Designing a minibinder for a hemerythrin-like protein

The target is a hemerythrin-like domain-containing protein from unclassified Opitutaceae.

Target sequence: MLTWTSDFETGIEAIDADHLRLIGGLNELEGALADGQGSARISGVLQFLEIYAAEHFAREEQCMNRFRCPAAAANKKAHEQFVAKFSAAKSRIANSPGSCAYVAAQTHRELCDWVVTHILRVDLSLRGCTGQPKPSSA

Starting binder sequence: MSKKERLKEVIKELKREYEERDKNEDDELGKKLDRKFAEKLESGEFSDDQLDDYEEMAKDDDPYVRAILLKILSQ

Predicted complex (target, then binder):
């Protein structure tokens, strides 16, 4: 289970809210898996996570482009790699419902590792880029 | 070897790993696994899709995947 800490804060409310929502969704997926819930419930949680991730990635990329953050290109590549992993897992579940728990467990572990690392790296980049974005300091 | 027989081998491996970790904290999980899983397997409670799913989880060496499987089978 992932727990929000102040180390995750970027200082940008919309981005921090997105990250909190992603962590909550990953914790919900872990709970559903551990309870042995069926493929319909698992697939629903995965679909929610996909939607949350897409909305968050769009906002984060737009934010980094607006502030011309040096990490914007690397961040976009990381997002593309994440989507590819998620898309592959979703496709496996759709094509083989009898491997749903296995694919979801693998996906959850990979997503948690990725999300924590990504949040911490993005936080550093955004703070450096937007930390004191006063008109006189820009 | 049948799916049921392969899954029984997986359960033996999970129990061995659990017993090697820490004997004192949750012996009840090991006991539940022996009895509840055998009862569910004999009753035909698991579908063929579920048996395939759990067998795939058991083949993965990832401790996280195996821990999730243990929780599922202990319900």
């Amino acid at each position: 289970m992932l727990t929000w800490t102040s180390d995750f804060e970027t200082g940008i409310e919309a981005i921090d809210a997105d990250h909190l929502r992603l962590i909550g969704g990953l914790n919900e997926l872990e709970g559903a898996l551990a309870d042995g819930q069926g493929s319909a419930r698992i697939s629903g949680v995965l679909q929610f996570l996909e939607i949350y991730a897409a909305e968050h990635f769009a906002r984060e990329e737009q934010c980094m482009n607006r502030f011309r953050c040096p990490a914007a290109a690397a961040n976009k590549k990381a997002h593309e790699q994440f989507v590819a992993k998620f898309s592959a897992a979703k496709s496996r579940i759709a094509n083989s419902p009898g491997s749903c728990a296995y694919v979801a467990a693998q996906t959850h572990r990979e997503l948690c590792d990725w999300v924590v690392t990504h949040i911490l790296r993005v936080d550093l980049s955004l703070r450096g880029c937007t930390g004191q974005p006063k008109p006189s300091s820009a | 070897m049948s799916k049921k027989e392969r899954l029984k081998e997986v359960i033996k491996e999970l129990k061995r790993e659990y017993e090697e970790r820490d004997k004192n904290e949750d012996d009840e999980l090991g006991k539940k696994l022996d009895r509840k899983f055998a009862e569910k397997l004999e009753s035909g409670e698991f579908s063929d899709d579920q048996l395939d799913d759990y067998e795939e989880m058991a083949k993965d060496d990832d401790p996280y995947v195996r821990a999730i499987l243990l929780k599922i089978l202990s319900q």

All structures and binding effects described here are computed predictions, not experimental measurements.

1. The binder's loop residue D62 lies against the target's R109 and forms a salt bridge with it. Suppose D62E were present. Would this binder become a poorer binder of the target? Prediction: Yes, a poorer one, so the starting design stays. The variant has no reliably modelled position on the target. Glutamate keeps the negative charge but is one carbon longer, which suggests that the reach of the side chain matters here along with its charge.

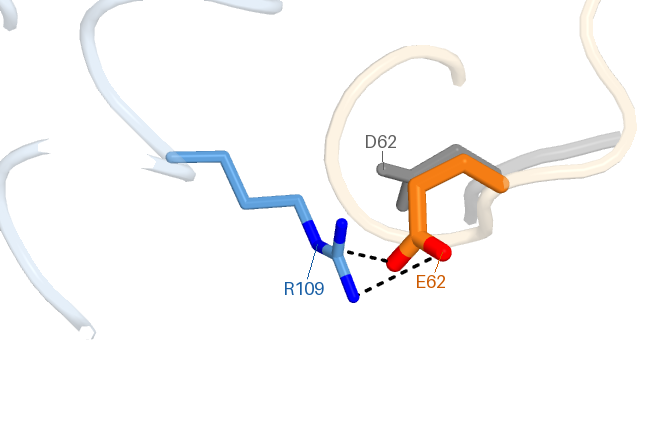
D62E beside the target's R109, with the old side chain in gray, the new one in orange and target residues in blue. These views use one predicted model apiece and draw its polar contacts as dashes; the text counts only contacts that most of the models share.

2. Y64, in the binder's fourth helix, touches the target's A105, H108 and R109 and hydrogen bonds to H108. If the Y64V variant were made, would it lose grip on the target? Prediction: Yes, its grip would loosen, and the mutation is dropped. How the variant would sit on the target is uncertain. Valine is short and wholly nonpolar, probably a poor match for a site bordered by histidine and arginine.

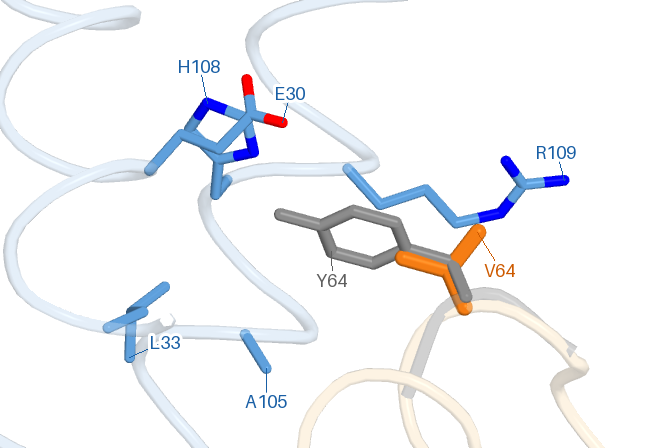
Y64V overlaid on the earlier design's pose, with the target's E30, L33, A105, H108 and R109.

3. D22, in the binder's first helix, has no lasting contact with the target. D22N: keep or toss, binding-wise? Prediction: Keep; binding improves, and this variant becomes the best design so far. N22 also stays clear of the target, so contacts do not explain the gain. The mutation removes a negative charge with little change in shape, which might ease repulsion within an acidic stretch of the binder.

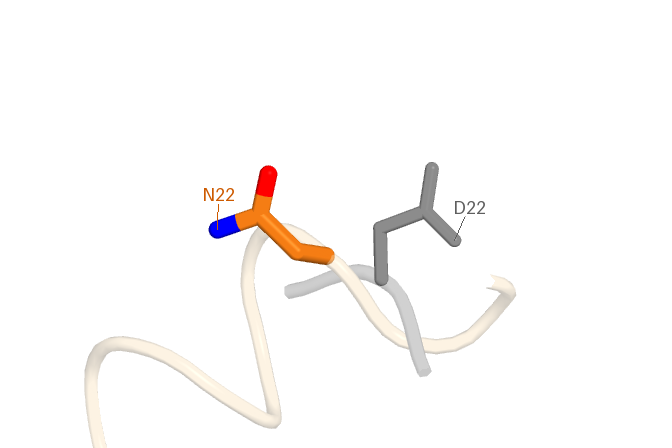
D22N, with the old binder overlaid on the new pose and no target residue near enough to show.

4. The binder now carries N22, and its D62 still pairs with the target's R109. Does D62I make it bind the target better? Prediction: No, it binds much worse, and D62 stays. No dependable binding arrangement emerges. Isoleucine cannot form a salt bridge, and it presumably leaves the arginine facing a greasy side chain where it had a charged partner.

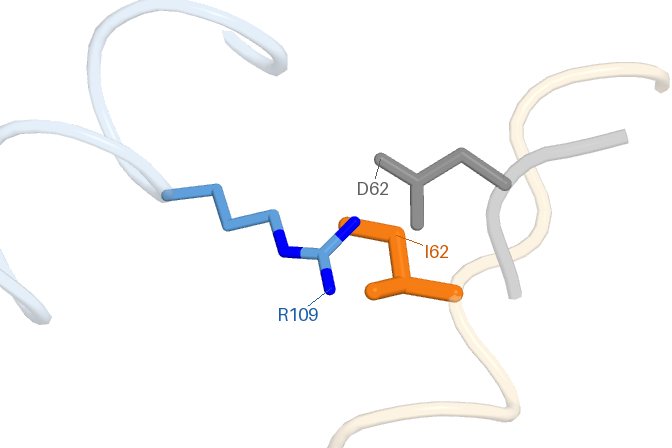
D62I overlaid on the earlier design's pose, next to the target's R109.

5. D49, in the binder's third helix, rests against G98 in a target loop. Suppose D49Y were present. Would this binder become a poorer binder of the target? Prediction: Yes, a far poorer one, so the mutation is set aside. The variant cannot be placed on the target with confidence. Glycine lets a neighbour come close to the backbone, and a bulky ring may not fit there, though the lost charge could also matter.

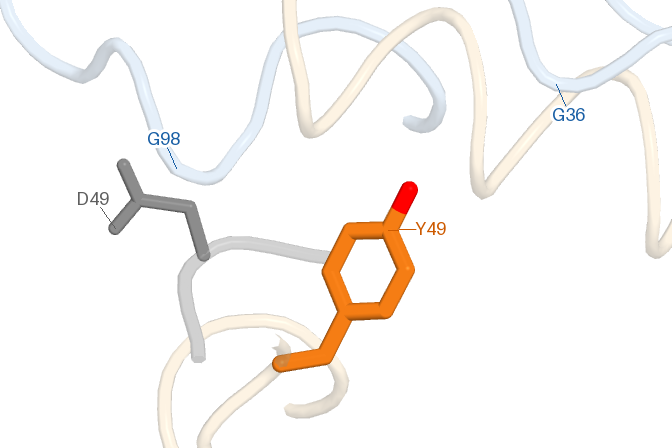
D49Y overlaid on the earlier design's pose, with the target's G36 and G98.

6. In the best design so far, the binder's Y64 hydrogen bonds to the target's H108 and touches both H108 and R109. If the Y64I variant were made, would it lose grip on the target? Prediction: Yes, its grip would loosen greatly, and Y64 is retained. The modelled complex is unreliable. Like valine, isoleucine offers these polar target residues only hydrocarbon, and its extra carbon does not appear to help.

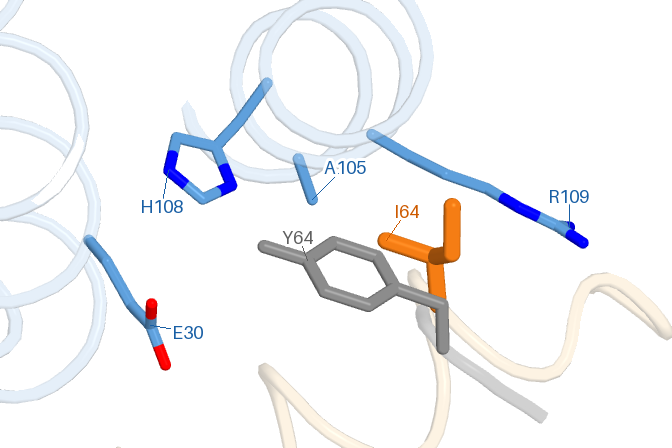
Y64I overlaid on the earlier design's pose, with the target's E30, A105, H108 and R109.

7. I72, late in the binder's fourth helix, nestles against the target's L33 and A34. I72T: keep or toss, binding-wise? Prediction: Toss; binding worsens. The variant has no well-defined place on the target. Threonine is branched like isoleucine but smaller and more polar, so it probably covers this nonpolar patch less well.

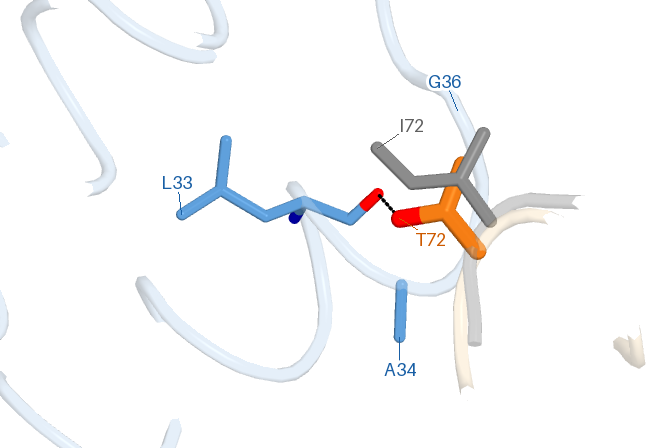
I72T with the target's L33, A34 and G36.

8. S74, at the end of the binder's fourth helix, makes no consistent contact with the target. Does S74A make the binder bind the target better? Prediction: Yes, binding goes up a great deal, and the best design so far now carries both D22N and S74A. A74 does not engage the target either, but other contacts shift. The binder's I72 now meets the target's G36, and its Q75 meets D35. The binder's D53 gains a hydrogen bond to S99, while losing its contact and backbone hydrogen bond with G98 and its hydrogen bond to the C100 backbone. Alanine favors helices more than serine does, so it may steady the end of this helix and help seat the neighbouring residues.

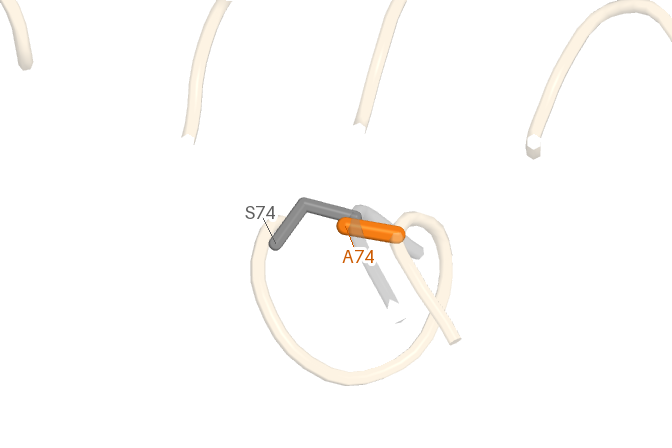
S74A, with no target residue near enough to show.

9. D27 lies in a binder loop and has no regular contact with the target. Suppose D27E were present. Would this binder become a poorer binder of the target? Prediction: Yes, a much poorer one, and D27 stays. E27 makes no lasting contact either, yet the binder's D53 returns to its earlier interactions with the target's G98 and C100 and loses the hydrogen bond to S99. That reverses part of the shift seen with S74A and hints that the S99 arrangement is the more favorable one. The contacts do not show how position 27 would cause this.

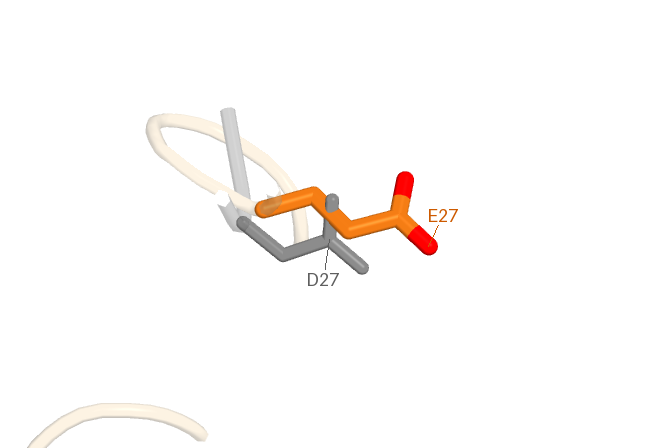
D27E, with the old binder overlaid on the new pose and no target residue near enough to show.

10. With N22 and A74 both in place, the binder's D62 keeps its salt bridge to the target's R109. If the D62I variant were made on this background, would it lose grip on the target? Prediction: Yes, its grip would loosen sharply, and the mutation is again rejected. No trustworthy complex is found. The gain from S74A apparently cannot make up for removing the charged partner of R109.

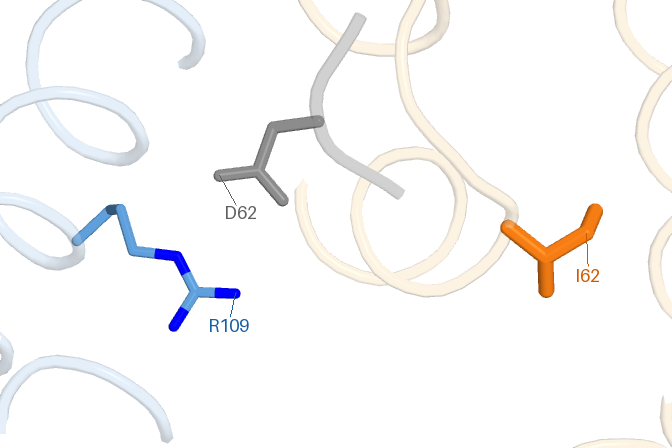
D62I in the A74 binder, overlaid on the earlier design's pose beside the target's R109.

11. The binder's loop residue D60 lies against the target's Y102 and hydrogen bonds to it. D60K: keep or toss, binding-wise? Prediction: Toss; binding worsens severely. The variant's placement on the target is in doubt. Lysine cannot accept a hydrogen bond from the tyrosine hydroxyl as aspartate can. It also puts a positive charge in the loop that serves the target's R109, which may add repulsion.

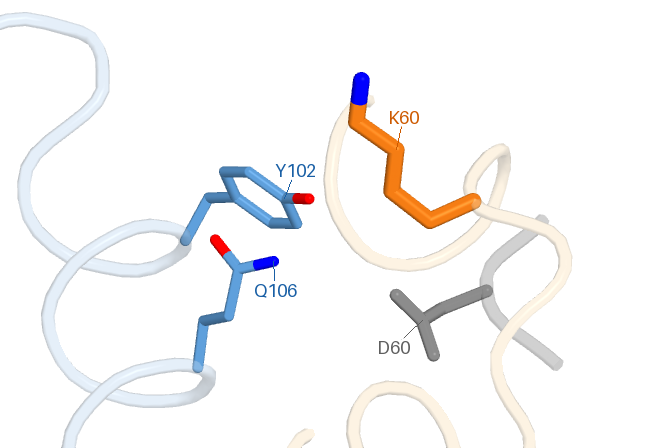
D60K with the target's Y102 and Q106.

12. K71, in the binder's fourth helix, touches the target's A34. Does K71R make the binder bind the target better? Prediction: No, binding stays about the same, so K71 is kept. R71 holds the A34 contact and adds a salt bridge to the target's E30, while the binder's I68 and I72 pick up contacts with L33. More contacts need not mean tighter predicted binding. A surface salt bridge may only just repay the cost of shedding water and fixing a flexible side chain.

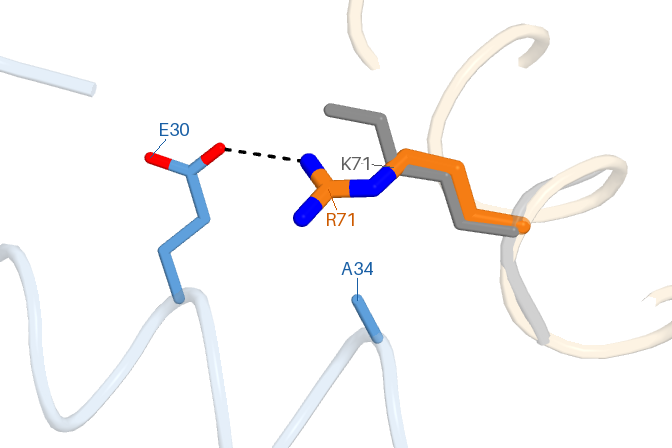
K71R with the target's E30 and A34.

13. D53, in the binder's third helix, touches the target's S99 and hydrogen bonds both to it and to the backbone of A101. Suppose D53S were present. Would this binder become a poorer binder of the target? Prediction: Yes, a far poorer one, and D53 remains. S53 still touches S99 but makes neither hydrogen bond. The binder's Q50 takes over from D49 against the target's G98, and Y64 no longer rests against H108. Aspartate suits the exposed backbone NH groups at the start of a helix, where A101 sits, and serine is probably too short and lacks the charge to do the same job.

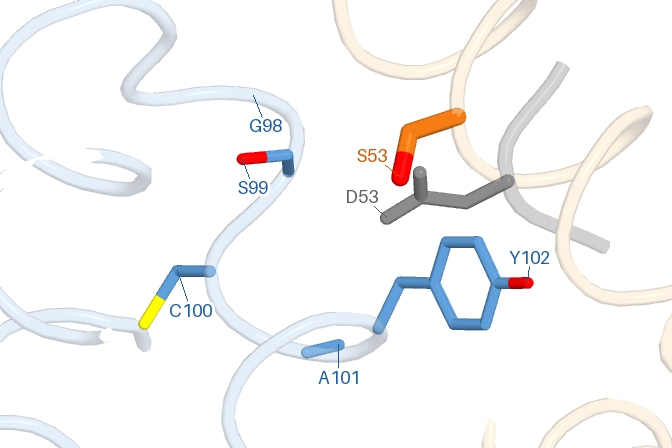
D53S with the target's G98, S99, C100, A101 and Y102.

14. The best design so far still has D53 hydrogen bonded to the target's S99 and A101. If the D53V variant were made, would it lose grip on the target? Prediction: Yes, its grip would loosen a lot, and the mutation is discarded. No convincing bound position is found. Valine's side chain cannot hydrogen bond at all, so it likely covers polar target groups without satisfying them.

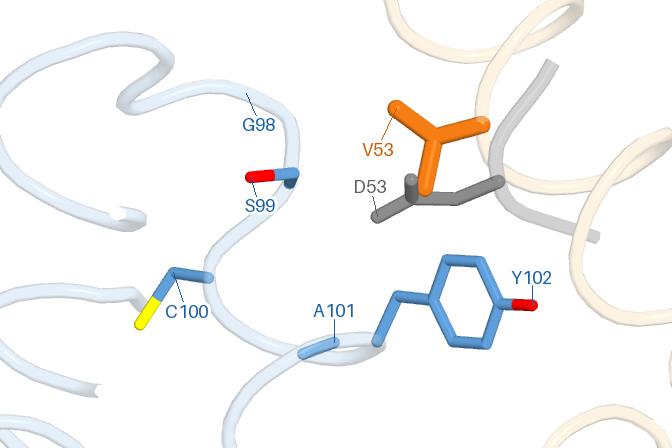
D53V with the target's residues G98 through Y102.

15. The binder's D62 continues to form its salt bridge with the target's R109. D62Y: keep or toss, binding-wise? Prediction: Toss; binding worsens greatly. The variant does not settle into a reliable complex. Tyrosine can stack against arginine in other settings, but here a large neutral ring seems no substitute for a short acid.

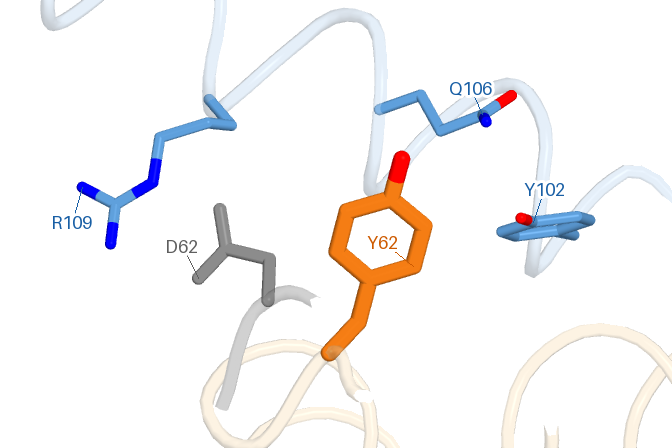
D62Y overlaid on the earlier design's pose, with the target's Y102, Q106 and R109.

16. The binder's Y64 now touches the target's E30, H108 and R109, with a hydrogen bond to H108. Does Y64F make the binder bind the target better? Prediction: No, it binds far worse, so Y64 stays. The variant's binding geometry is uncertain. Phenylalanine lacks only the hydroxyl, so the ring alone appears insufficient. Together with valine and isoleucine, it suggests that purely nonpolar side chains are unwelcome among these polar residues.

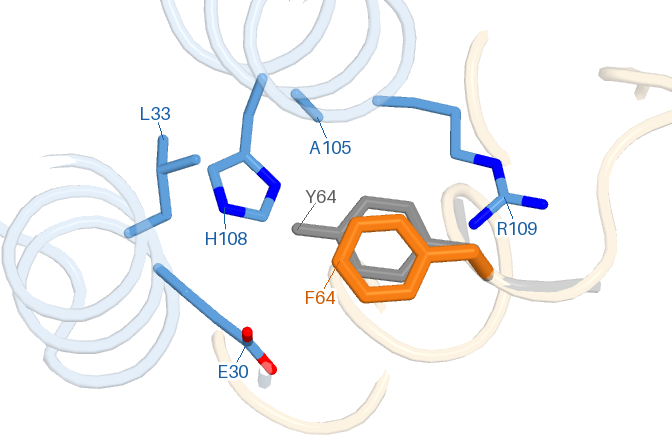
Y64F with the target's E30, L33, A105, H108 and R109.

17. In the best design so far, the binder's I72 sits against G36 in a target loop. Suppose I72V were present. Would this binder become a poorer binder of the target? Prediction: Yes, a much poorer one, and I72 is retained. The variant cannot be positioned reliably. Valine is still nonpolar but one carbon smaller. Since threonine also lowers predicted binding, the full reach of isoleucine probably matters here.

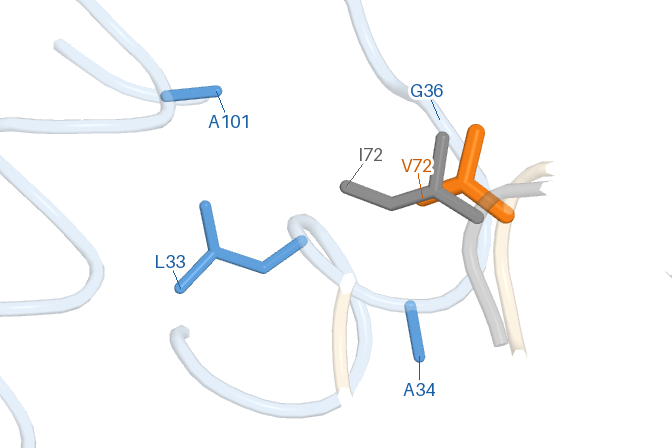
I72V with the target's L33, A34, G36 and A101.

18. The binder's Y64 remains in contact with the target's E30, H108 and R109 and hydrogen bonded to H108. If the Y64Q variant were made, would it lose grip on the target? Prediction: No, its grip stays about the same, and with no clear gain Y64 is kept. Q64 touches only R109, so neither the ring nor the hydrogen bond to H108 seems indispensable. Glutamine and tyrosine both have a polar tip, which valine, isoleucine and phenylalanine lack, and that may be what this site needs.

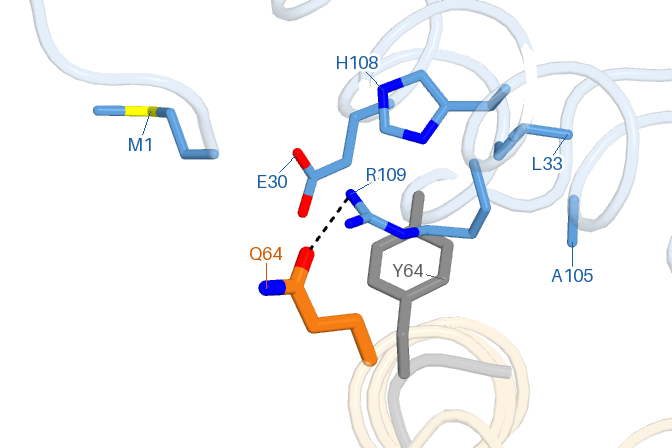
Y64Q with the target's M1, E30, L33, A105, H108 and R109.

19. A38, in the binder's second helix, has no persistent contact with the target. A38P: keep or toss, binding-wise? Prediction: Keep; binding improves, and the mutation joins D22N and S74A. P38 does not engage the target either, so contacts leave the gain unexplained. Proline usually disrupts or bends a helix, and any benefit may come through a change in the binder's own shape.

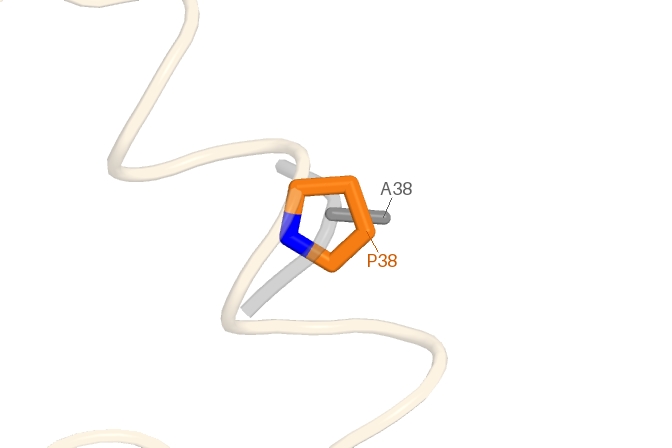
A38P, with no target residue near enough to show.

The best design overall carries D22N, A38P and S74A. It is predicted to bind far better than the starting design, and its interface is modelled with confidence.

Final binder sequence: MSKKERLKEVIKELKREYEERNKNEDDELGKKLDRKFPEKLESGEFSDDQLDDYEEMAKDDDPYVRAILLKILAQ

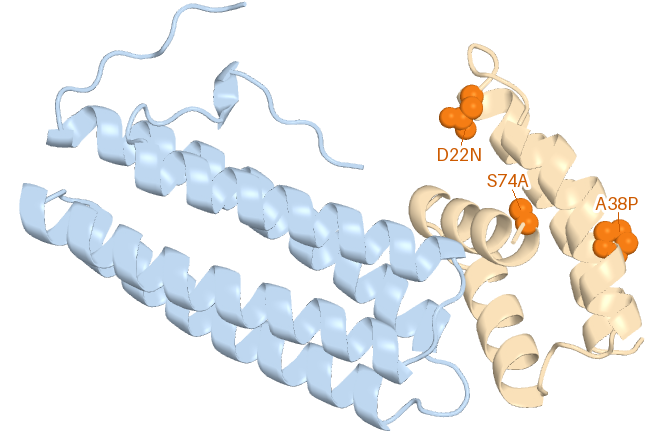
The whole final complex, with the target in pale blue, the binder in pale orange and the side chains that differ from the start as orange spheres.

What does this target want from a binder? The predictions favor short acidic side chains at three binder positions. D53 hydrogen bonds to the target's S99 and to the backbone of A101 and Y102, D60 hydrogen bonds to Y102, and D62 forms a salt bridge with R109. The binder's E56, M57 and V65 also surround Y102, and Q50 touches S99, though none of these four is tested by mutation.

At binder position 64, facing the target's H108 and R109, the predictions favor a side chain with a polar tip, either tyrosine or glutamine. They favor isoleucine at 72, against A34 and G36, and aspartate over tyrosine at 49, against G98. Lysine and arginine serve about equally at 71, beside A34, whose backbone also takes a hydrogen bond from the binder's Q75.

For predicted binding, the changes to avoid are serine or valine at 53, a positive charge at 60, a longer or uncharged side chain at 62, a purely nonpolar one at 64 and a smaller one at 72. Positions away from the interface also deserve attention. Every predicted gain, from N22, P38 and A74, comes at a residue with no lasting target contact, while the seemingly mild D27E, also out of contact, brings a large predicted loss.